# Substitutions in a minibinder against a Chloroflexota phasin

The target was a phasin family protein from a Chloroflexota bacterium, or possibly one domain of it. Its site was a largely helical surface of nonpolar and charged side chains, facing a three-helix binder of 72 residues.

Target sequence: MRQSGGGSAARAGGTPQQATPKDIARFLIHLKPLVARAIEVRQSWIRELSALDAEVKTGSAAQVTARAGRLGREHVTSFREIRSSTERHQAPEGCQEINRIVFAWLDSLVKACDALVEVGSTGQMAGLKIVQQHVSDARASARRFNSEYQRLISELNVAVRAARRR

Starting binder: MSKETIEILLAAFAFIFQYDTGAIKNPSSKRKVKKLEKLLYKLAYGDDEEDDEILEEMLKLIQELWKEQQKQ

Folding the sequences together gives this model.
Amino acid sequence: MRQSGGGSAARAGGTPQQATPKDIARFLIHLKPLVARAIEVRQSWIRELSALDAEVKTGSAAQVTARAGRLGREHVTSFREIRSSTERHQAPEGCQEINRIVFAWLDSLVKACDALVEVGSTGQMAGLKIVQQHVSDARASARRFNSEYQRLISELNVAVRAARRR
Amino acid sequence: MSKETIEILLAAFAFIFQYDTGAIKNPSSKRKVKKLEKLLYKLAYGDDEEDDEILEEMLKLIQELWKEQQKQ
């Protein structure tokens, strides 16, 4: 019948103690501003990427590839810094999957920016296909988050119905 | 800690994320997400005695938000 507090678990290297609600809440509060900042940077970046895509149809290859390089350089540091910040805190048990999804999303955005820089460096429009792949990977991470969200809500709805019958 | 508690907290974060991306348009839903965020802060830094009440209120808000999203 003895219970031990989750927040005081100092058992190194063994089976982790289950995280407390406070551990999870504090982790999510830490993660929230990082995600919010990434969303802001991405909104600016997506607008410029859409403008670049439109320019592909009417502009010269030299103009398009130079603009691609500048766009990548202007945003990559922000995404890298945010990605690094997500690594500074260990995800408690229960949060490891959401943390992995957020990291994969940021990693894809960094890779898209690196590919844009490479397009500017080589002057080769064909490299924009690599950029498109990394953007697609970032969207896949966002869809994984939505799928996890739908699963969580479905499970909560089942639990609520069970509680109401009691 | 129960699986239900973990799910409440992660669902709350998911709604907060949707708010931050601009996906939530309904003013009533926006107010509920802001309240949900305040409850998350209270859980993180408040007294343990209040935790059950906070989680119960968070669950209620999540249910209401889900119903509002089903209506579009």
């Amino acid at each position: 019948m003895r219970q031990s507090g989750g927040g005081s678990a100092a058992r190194a290297g063994g089976t982790p103690q289950q995280a407390t609600p406070k551990d999870i809440a504090r982790f999510l509060i830490h993660l929230k501003p990082l995600v919010a900042r990434a969303i802001e940077v991405r909104q600016s970046w997506i607008r410029e990427l859409s403008a670049l895509d439109a320019e592909v149809k009417t502009g010269s290859a030299a103009q398009v590839t130079a603009r691609a390089g500048r766009l990548g350089r202007e945003h990559v540091t922000s995404f890298r810094e945010i990605r690094s910040s997500t690594e500074r805190h260990q995800a408690p048990e229960g949060c490891q999957e959401i943390n992995r999804i957020v990291f994969a999303w940021l990693d894809s955005l960094v890779k898209a920016c690196d590919a844009l820089v490479e397009v500017g460096s080589t002057g080769q429009m064909a490299g924009l296909k690599i950029v498109q792949q990394h953007v697609s990977d970032a969207r896949a991470s966002a869809r994984r988050f939505n799928s996890e969200y739908q699963r969580l809500i479905s499970e909560l709805n089942v639990a609520v119905r069970a509680a109401r019958r009691r | 800690m129960s699986k239900e508690t973990i799910e409440i907290l992660l669902a709350a974060f998911a709604f907060i994320f949707q708010y931050d991306t601009g996906a939530i348009k309904n003013p009533s839903s926006k107010r509920k997400v802001k309240k949900l965020e305040k409850l998350l802060y209270k859980l993180a830094y408040g007294d343990d005695e209040e935790d059950d009440e906070i989680l119960e209120e968070m669950l209620k808000l999540i249910q209401e938000l889900w119903k509002e999203q089903q209506k579009q």

All structures and binding effects were estimates from a structure prediction model, not measurements. Each mutant was made from, and compared with, the best design so far, the incumbent. Residues belong to the binder unless assigned to the target.

## 1. Leu10 and Leu43

The first mutant changed leucine 10 to methionine and leucine 43 to phenylalanine. Leu10, in helix 1, touched target Leu28 and Leu152; Leu43, in helix 2, touched target Ala25 and hydrogen-bonded through the backbone to target Lys22. According to the prediction, the mutant bound worse than the incumbent. Met10 additionally reached target Ile98, and Phe43 target Pro21, but Lys3 lost its salt bridge to target Glu155, suggesting that the new packing shifted helix 1.

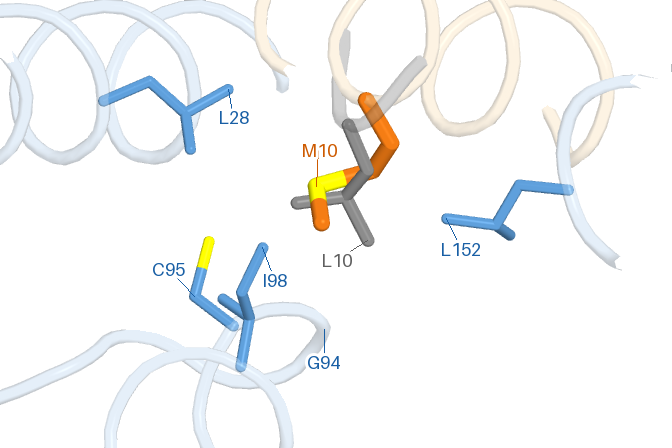
Leucine 10 to methionine near target Leu28, Ile98 and Leu152, with the old side chain gray, the new orange and target residues blue. The close-ups each come from a single predicted structure, whose polar contacts are dashed; the discussion ignores those that don't recur across predictions.

## 2. Lys3, Phe13 and Tyr41

Lysine 3 went to arginine, phenylalanine 13 to tyrosine and tyrosine 41 to tryptophan. Lys3 paired with target Glu155, Phe13 nestled among target Leu28, Leu31, Lys32, Ile98 and Phe145, and Tyr41 touched target Ile29. This mutant was expected to bind less tightly. Arg3 lost the salt bridge, Tyr13 traded target Phe145 for Tyr149, and Trp41 kept its partner. The broken ion pair or a hydroxyl in nonpolar surroundings could have been responsible.

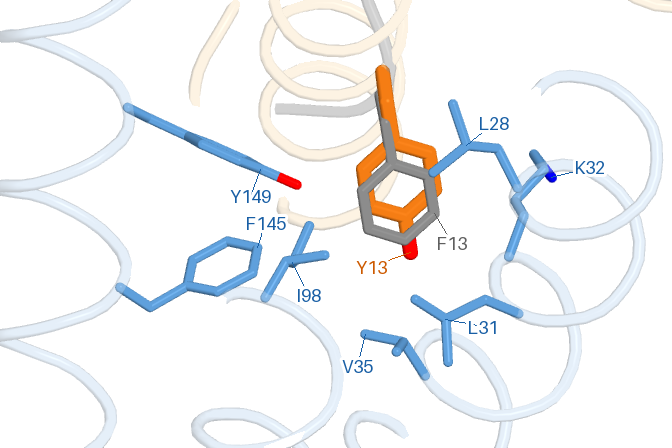
Phenylalanine 13 to tyrosine among target Leu28, Ile98, Phe145 and Tyr149.

## 3. Leu9, Asp20 and Leu40

This mutant combined leucine 9 to tryptophan, aspartate 20 to leucine and leucine 40 to phenylalanine. Leu9 lay against target Pro21 and Ile24, Asp20 paired with target Lys32, and Leu40 touched target Ala25 and Ile29. The substitutions severely compromised predicted affinity. No reliable binding arrangement emerged; the larger rings may have crowded the interface.

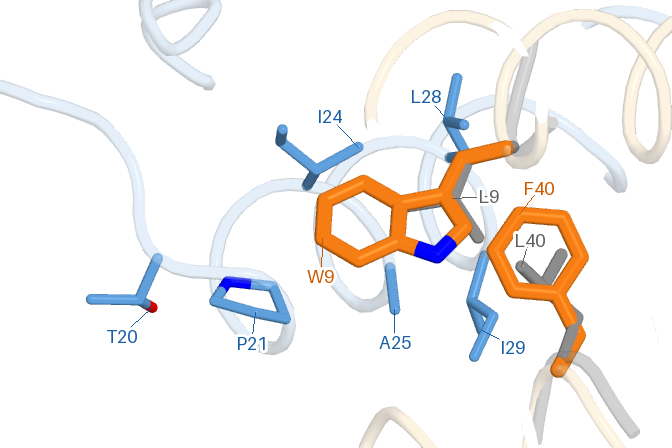
Leucine 9 to tryptophan and leucine 40 to phenylalanine near target Pro21, Ile24, Ala25 and Ile29.

## 4. Lys3 and Ala11

Lysine 3, the partner of target Glu155, went to glutamate, as did alanine 11, which grazed target Ile153 and Leu156. Introducing both greatly decreased predicted affinity. Glu3 lost the salt bridge, Glu11 pressed against those nonpolar residues, and Phe15 and Gln18 left target Tyr149. Charge repulsion and a partly buried carboxylate were both plausible costs.

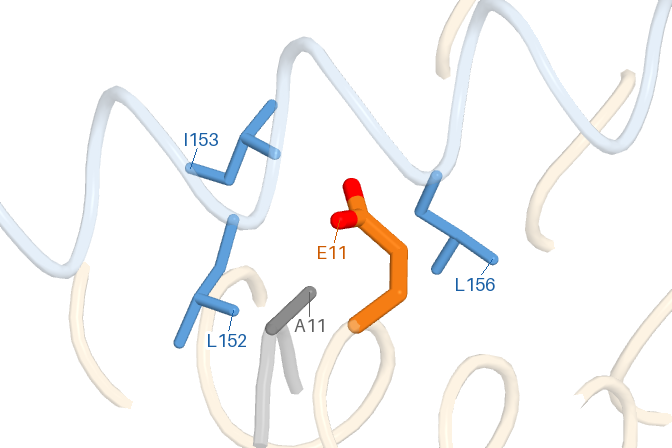
Alanine 11 to glutamate beside target Leu152, Ile153 and Leu156.

## 5. Gln69

Changing glutamine 69 to arginine altered a helix 3 residue that hydrogen-bonded to target Tyr149. With arginine in place, the modelled binder held the target about as before, and the incumbent stayed. Arg69 made no lasting contact, suggesting that the hydrogen bond contributed little.

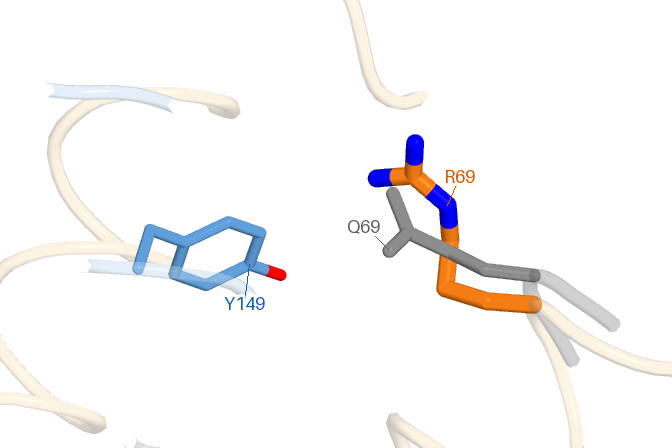
Glutamine 69 to arginine near target Tyr149.

## 6. Leu9

The substitution of leucine 9 to tyrosine acted alone on the contact with target Pro21 and Ile24. Afterward, the binder showed a large loss in predicted affinity. Tyr9 kept both partners, but Thr5 left target Pro21 and Leu43 left target Ala25. This space probably required leucine's particular size and nonpolar shape.

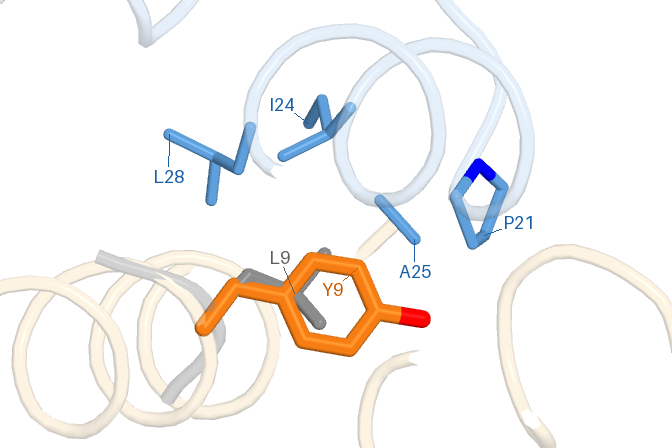
Leucine 9 to tyrosine near target Pro21, Ile24 and Ala25.

## 7. Leu59

In helix 3, leucine 59 to methionine replaced a side chain touching target Val160. According to the prediction, the mutant bound no differently, and it was not retained. Met59 also reached target Leu156, so either nonpolar residue apparently sufficed.

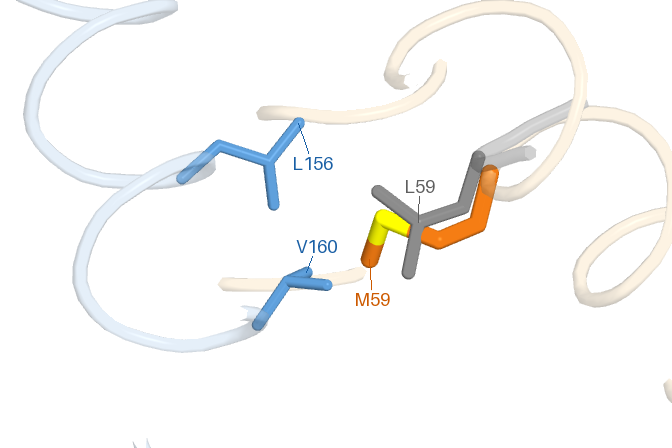
Leucine 59 to methionine beside target Leu156 and Val160.

## 8. Ala14

Changing alanine 14 to valine enlarged a helix 1 residue facing target Tyr149. The mutant was expected to bind more tightly and became the incumbent. Val14 also reached target Phe145, although Gln18 left target Tyr149. The added methyl groups probably filled space beside the aromatic rings.

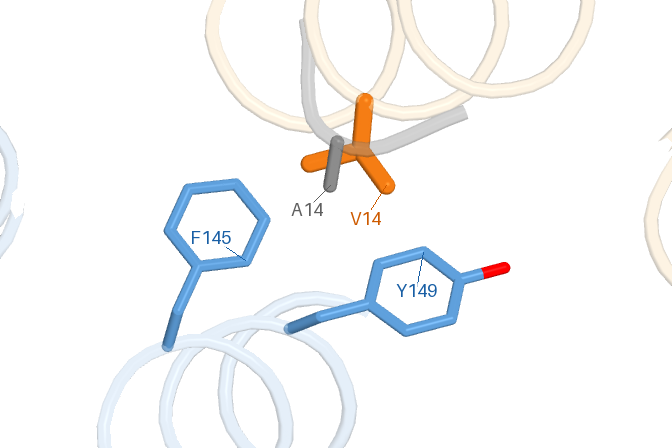
Alanine 14 to valine beside target Phe145 and Tyr149.

## 9. Leu9, Phe13 and Ala44

Leucine 9 went to arginine, phenylalanine 13 to tryptophan and alanine 44 to glutamate. Leu9 covered target Pro21 and Ile24, Phe13 occupied the pocket around target Leu28, and Ala44 adjoined target Ala25 and Arg26. The combination badly compromised predicted affinity. The complex could not be modelled confidently, perhaps because charge and bulk entered closely packed positions.

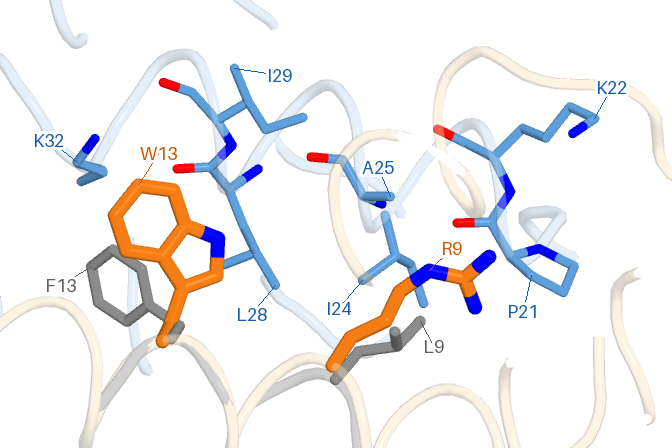
Phenylalanine 13 to tryptophan and leucine 9 to arginine, overlaid on the earlier design's pose near target Pro21, Ile24, Leu28 and Lys32.

## 10. Leu10

The substitution of leucine 10 to isoleucine reshaped a side chain then touching target Leu28, Ile98 and Leu152. Introducing it left predicted affinity essentially unchanged, and leucine stayed. Ile10 retained only target Leu152, while Phe17 gained target Ala36. A similarly sized aliphatic residue seemed adequate here.

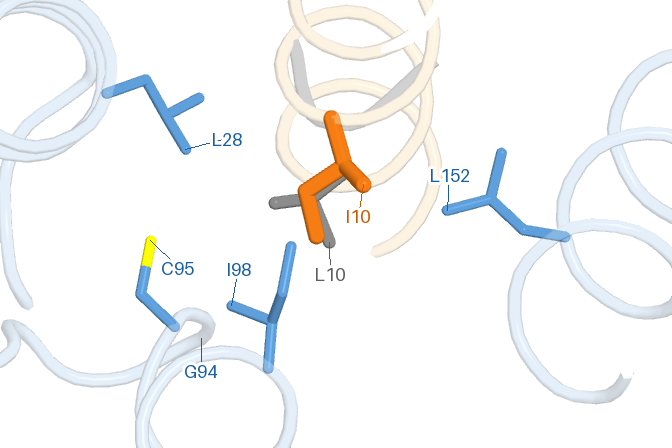
Leucine 10 to isoleucine near target Leu28, Ile98 and Leu152.

## 11. Asp20 and Gln69

This mutant paired aspartate 20 to leucine with glutamine 69 to phenylalanine. Asp20 formed a salt bridge with target Lys32, whereas Gln69 by then had no stable partner. With both in place, the binder was predicted to bind more tightly, and it became the incumbent. Leu20 rested against target Lys32 and Ala36, while Phe69 made no persistent contact. Nonpolar packing along the lysine may have outweighed the lost ion pair, though neither substitution was tested alone.

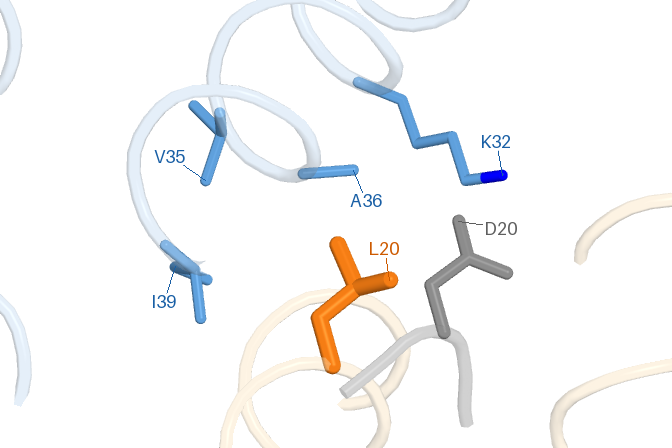
Aspartate 20 to leucine beside target Lys32 and Ala36.

## 12. Glu4, Leu10 and Gly46

Glutamate 4 went to isoleucine, leucine 10 to tryptophan and glycine 46 to tryptophan. Glu4 brushed target Leu156, Leu10 touched target Tyr149 and Leu152, and Gly46, in a loop, hydrogen-bonded through the backbone to target Lys22. After these substitutions, the binder showed a loss in predicted affinity. Ile4 met target Ala159, Trp46 kept the hydrogen bond, and Trp10 spread to target Glu97, Ile98 and Glu148. The added contacts did not explain the loss, though either tryptophan may have caused strain.

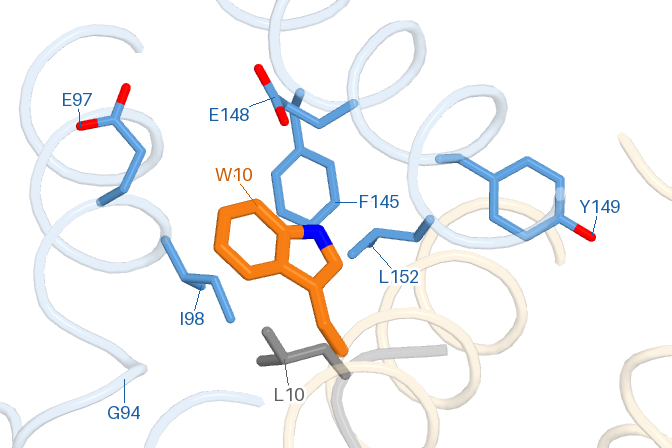
Leucine 10 to tryptophan among target Glu97, Ile98, Glu148 and Leu152.

## 13. Tyr41 and Ala44

Helix 2 received tyrosine 41 to methionine and alanine 44 to glutamine. Tyr41 touched target Ile29; Ala44 adjoined target Ala25 and Arg26, with a backbone hydrogen bond to the latter. According to the prediction, the mutant bound worse. Met41 kept its partner, but Gln44 lost the hydrogen bond and swapped target Ala25 for Ile29. Asp51 also lost its salt bridge to target Lys22. A longer residue at 44 may have prevented close approach.

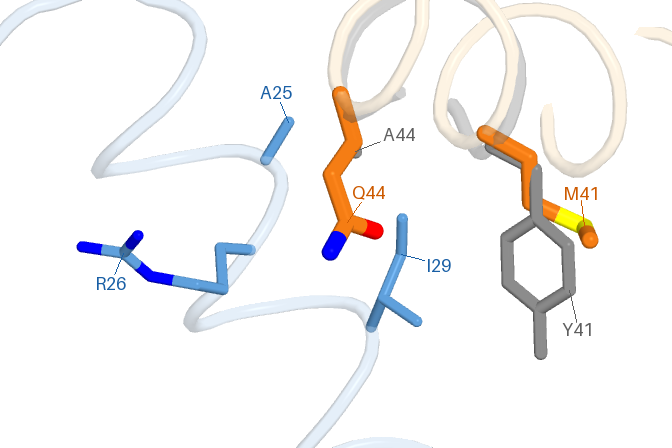
Alanine 44 to glutamine and tyrosine 41 to methionine near target Ala25, Arg26 and Ile29.

## 14. Leu9, Phe13 and Leu20

Leucine 9 went to glutamine, phenylalanine 13 to tyrosine and leucine 20 to alanine. The originals covered, respectively, target Pro21 and Ile24, the pocket around target Leu28, and target Lys32 and Ala36. The mutant was expected to bind far less tightly. Gln9 added a hydrogen bond to the backbone of target Ala25, Tyr13 stayed in the pocket, and Ala20 lost contact. The new bond probably could not repay the weakened nonpolar packing.

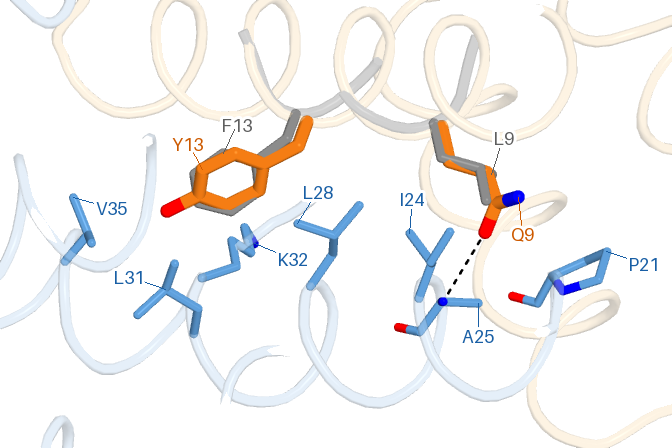
Phenylalanine 13 to tyrosine and leucine 9 to glutamine near target Pro21, Ile24, Ala25 and Leu28.

## 15. Glu4, Val14 and Phe17

This mutant combined glutamate 4 to isoleucine, valine 14 to alanine and phenylalanine 17 to histidine. Glu4 grazed target Leu156, Val14 then touched target Tyr149 and Ile153, and Phe17 touched target Val35, Ile39 and Phe145. The substitutions boosted predicted affinity and gave a new incumbent. Ile4 met target Ala159, Ala14 kept only target Tyr149, His17 kept only target Phe145, and Phe15 regained target Tyr149. The contacts did not clearly explain the gain, especially as valine alone had been favored earlier.

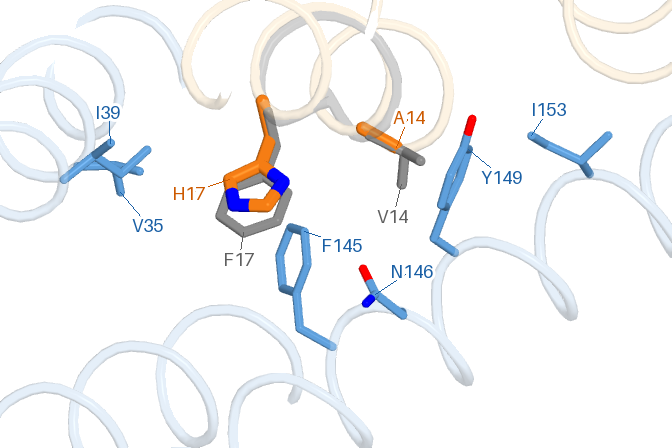
Phenylalanine 17 to histidine and valine 14 to alanine near target Val35, Ile39, Phe145 and Tyr149.

## 16. Ile8, Leu9 and Leu10

Isoleucine 8 went to lysine, leucine 9 to alanine and leucine 10 to isoleucine. These residues touched, in order, target Leu156, target Pro21 and Ile24, and target Leu28 and Leu152. Introducing the set sharply decreased predicted affinity. Lys8 kept its partner, Ala9 lost target Pro21, and Ile10 traded target Leu28 for Gly94. Since Ile10 alone had been tolerated, a gap at 9 or charge at 8 seemed the likelier cause.

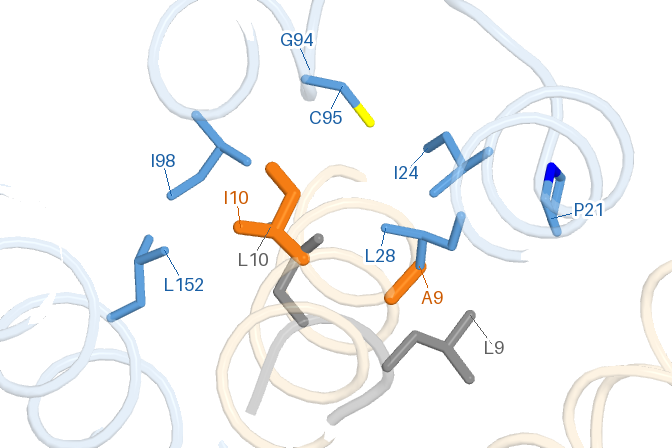
Leucine 10 to isoleucine and leucine 9 to alanine near target Pro21, Ile24, Leu28 and Leu152.

## 17. Lys3, Leu9 and Gln63

Lysine 3 went to tyrosine, leucine 9 to tryptophan and glutamine 63 to arginine. Lys3 paired with target Glu155, Leu9 covered target Pro21 and Ile24, and Gln63 skimmed target Val160 and Arg164. Once these were installed, the binder was predicted to bind far more loosely. No dependable complex was obtained. Poor fit at position 9 was again plausible, though the charge changes may have contributed.

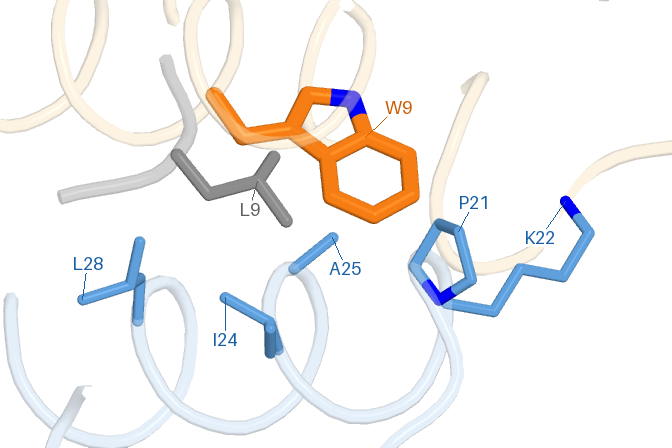
Leucine 9 to tryptophan near target Pro21, Ile24 and Ala25.

## 18. Gly46

Changing glycine 46 to alanine added a methyl group to the loop residue hydrogen-bonded to target Lys22. Afterward, the binder showed parity in predicted affinity with the incumbent, which stayed. The bond persisted, presumably because it used the backbone, and Leu40 gained target Leu28.

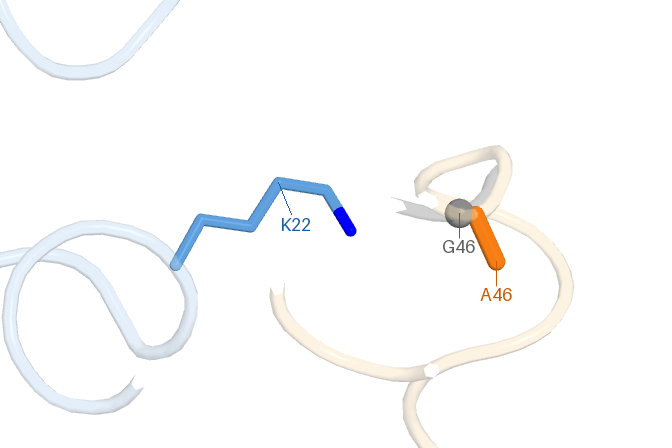
Glycine 46 to alanine beside target Lys22.

## The final design and the target's preferences

Mutant 15 was the best design and was predicted to bind far better than the start. It carried Ile4, His17, Leu20 and Phe69, with position 14 returned to alanine.

Final binder: MSKITIEILLAAFAFIHQYLTGAIKNPSSKRKVKKLEKLLYKLAYGDDEEDDEILEEMLKLIQELWKEFQKQ

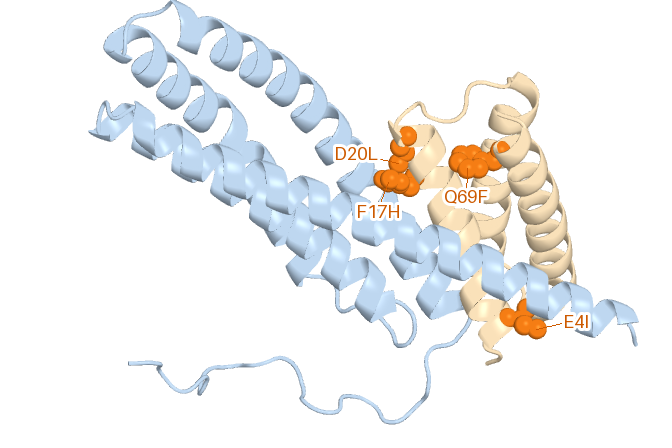
The final complex, with the target pale blue, the binder pale orange and side chains differing from the start as orange spheres.

The predictions favored a largely nonpolar helix 1 as the core of the interface. Leucine at 9, against target Pro21 and Ile24, was the clearest preference: every mutant replacing it fared far worse, although only tyrosine was tested alone. Phenylalanine appeared to suit position 13, in the pocket around target Leu28, while 10 accepted leucine or isoleucine and 14 a small nonpolar residue. Ile4, His17 and Leu20 were favored only as parts of combinations.

Around this core, the predictions supported keeping Lys3 opposite target Glu155, a small Ala44 beside target Arg26, and the backbone bonds and acidic Asp48 and Asp51 around target Lys22. Positions 46, 59 and 69 tolerated some change. The predictions argued against bulkier rings at 9, 10 or 13, polar or undersized residues at 9, and charge at 8 or 11, though most of this evidence came from combined substitutions.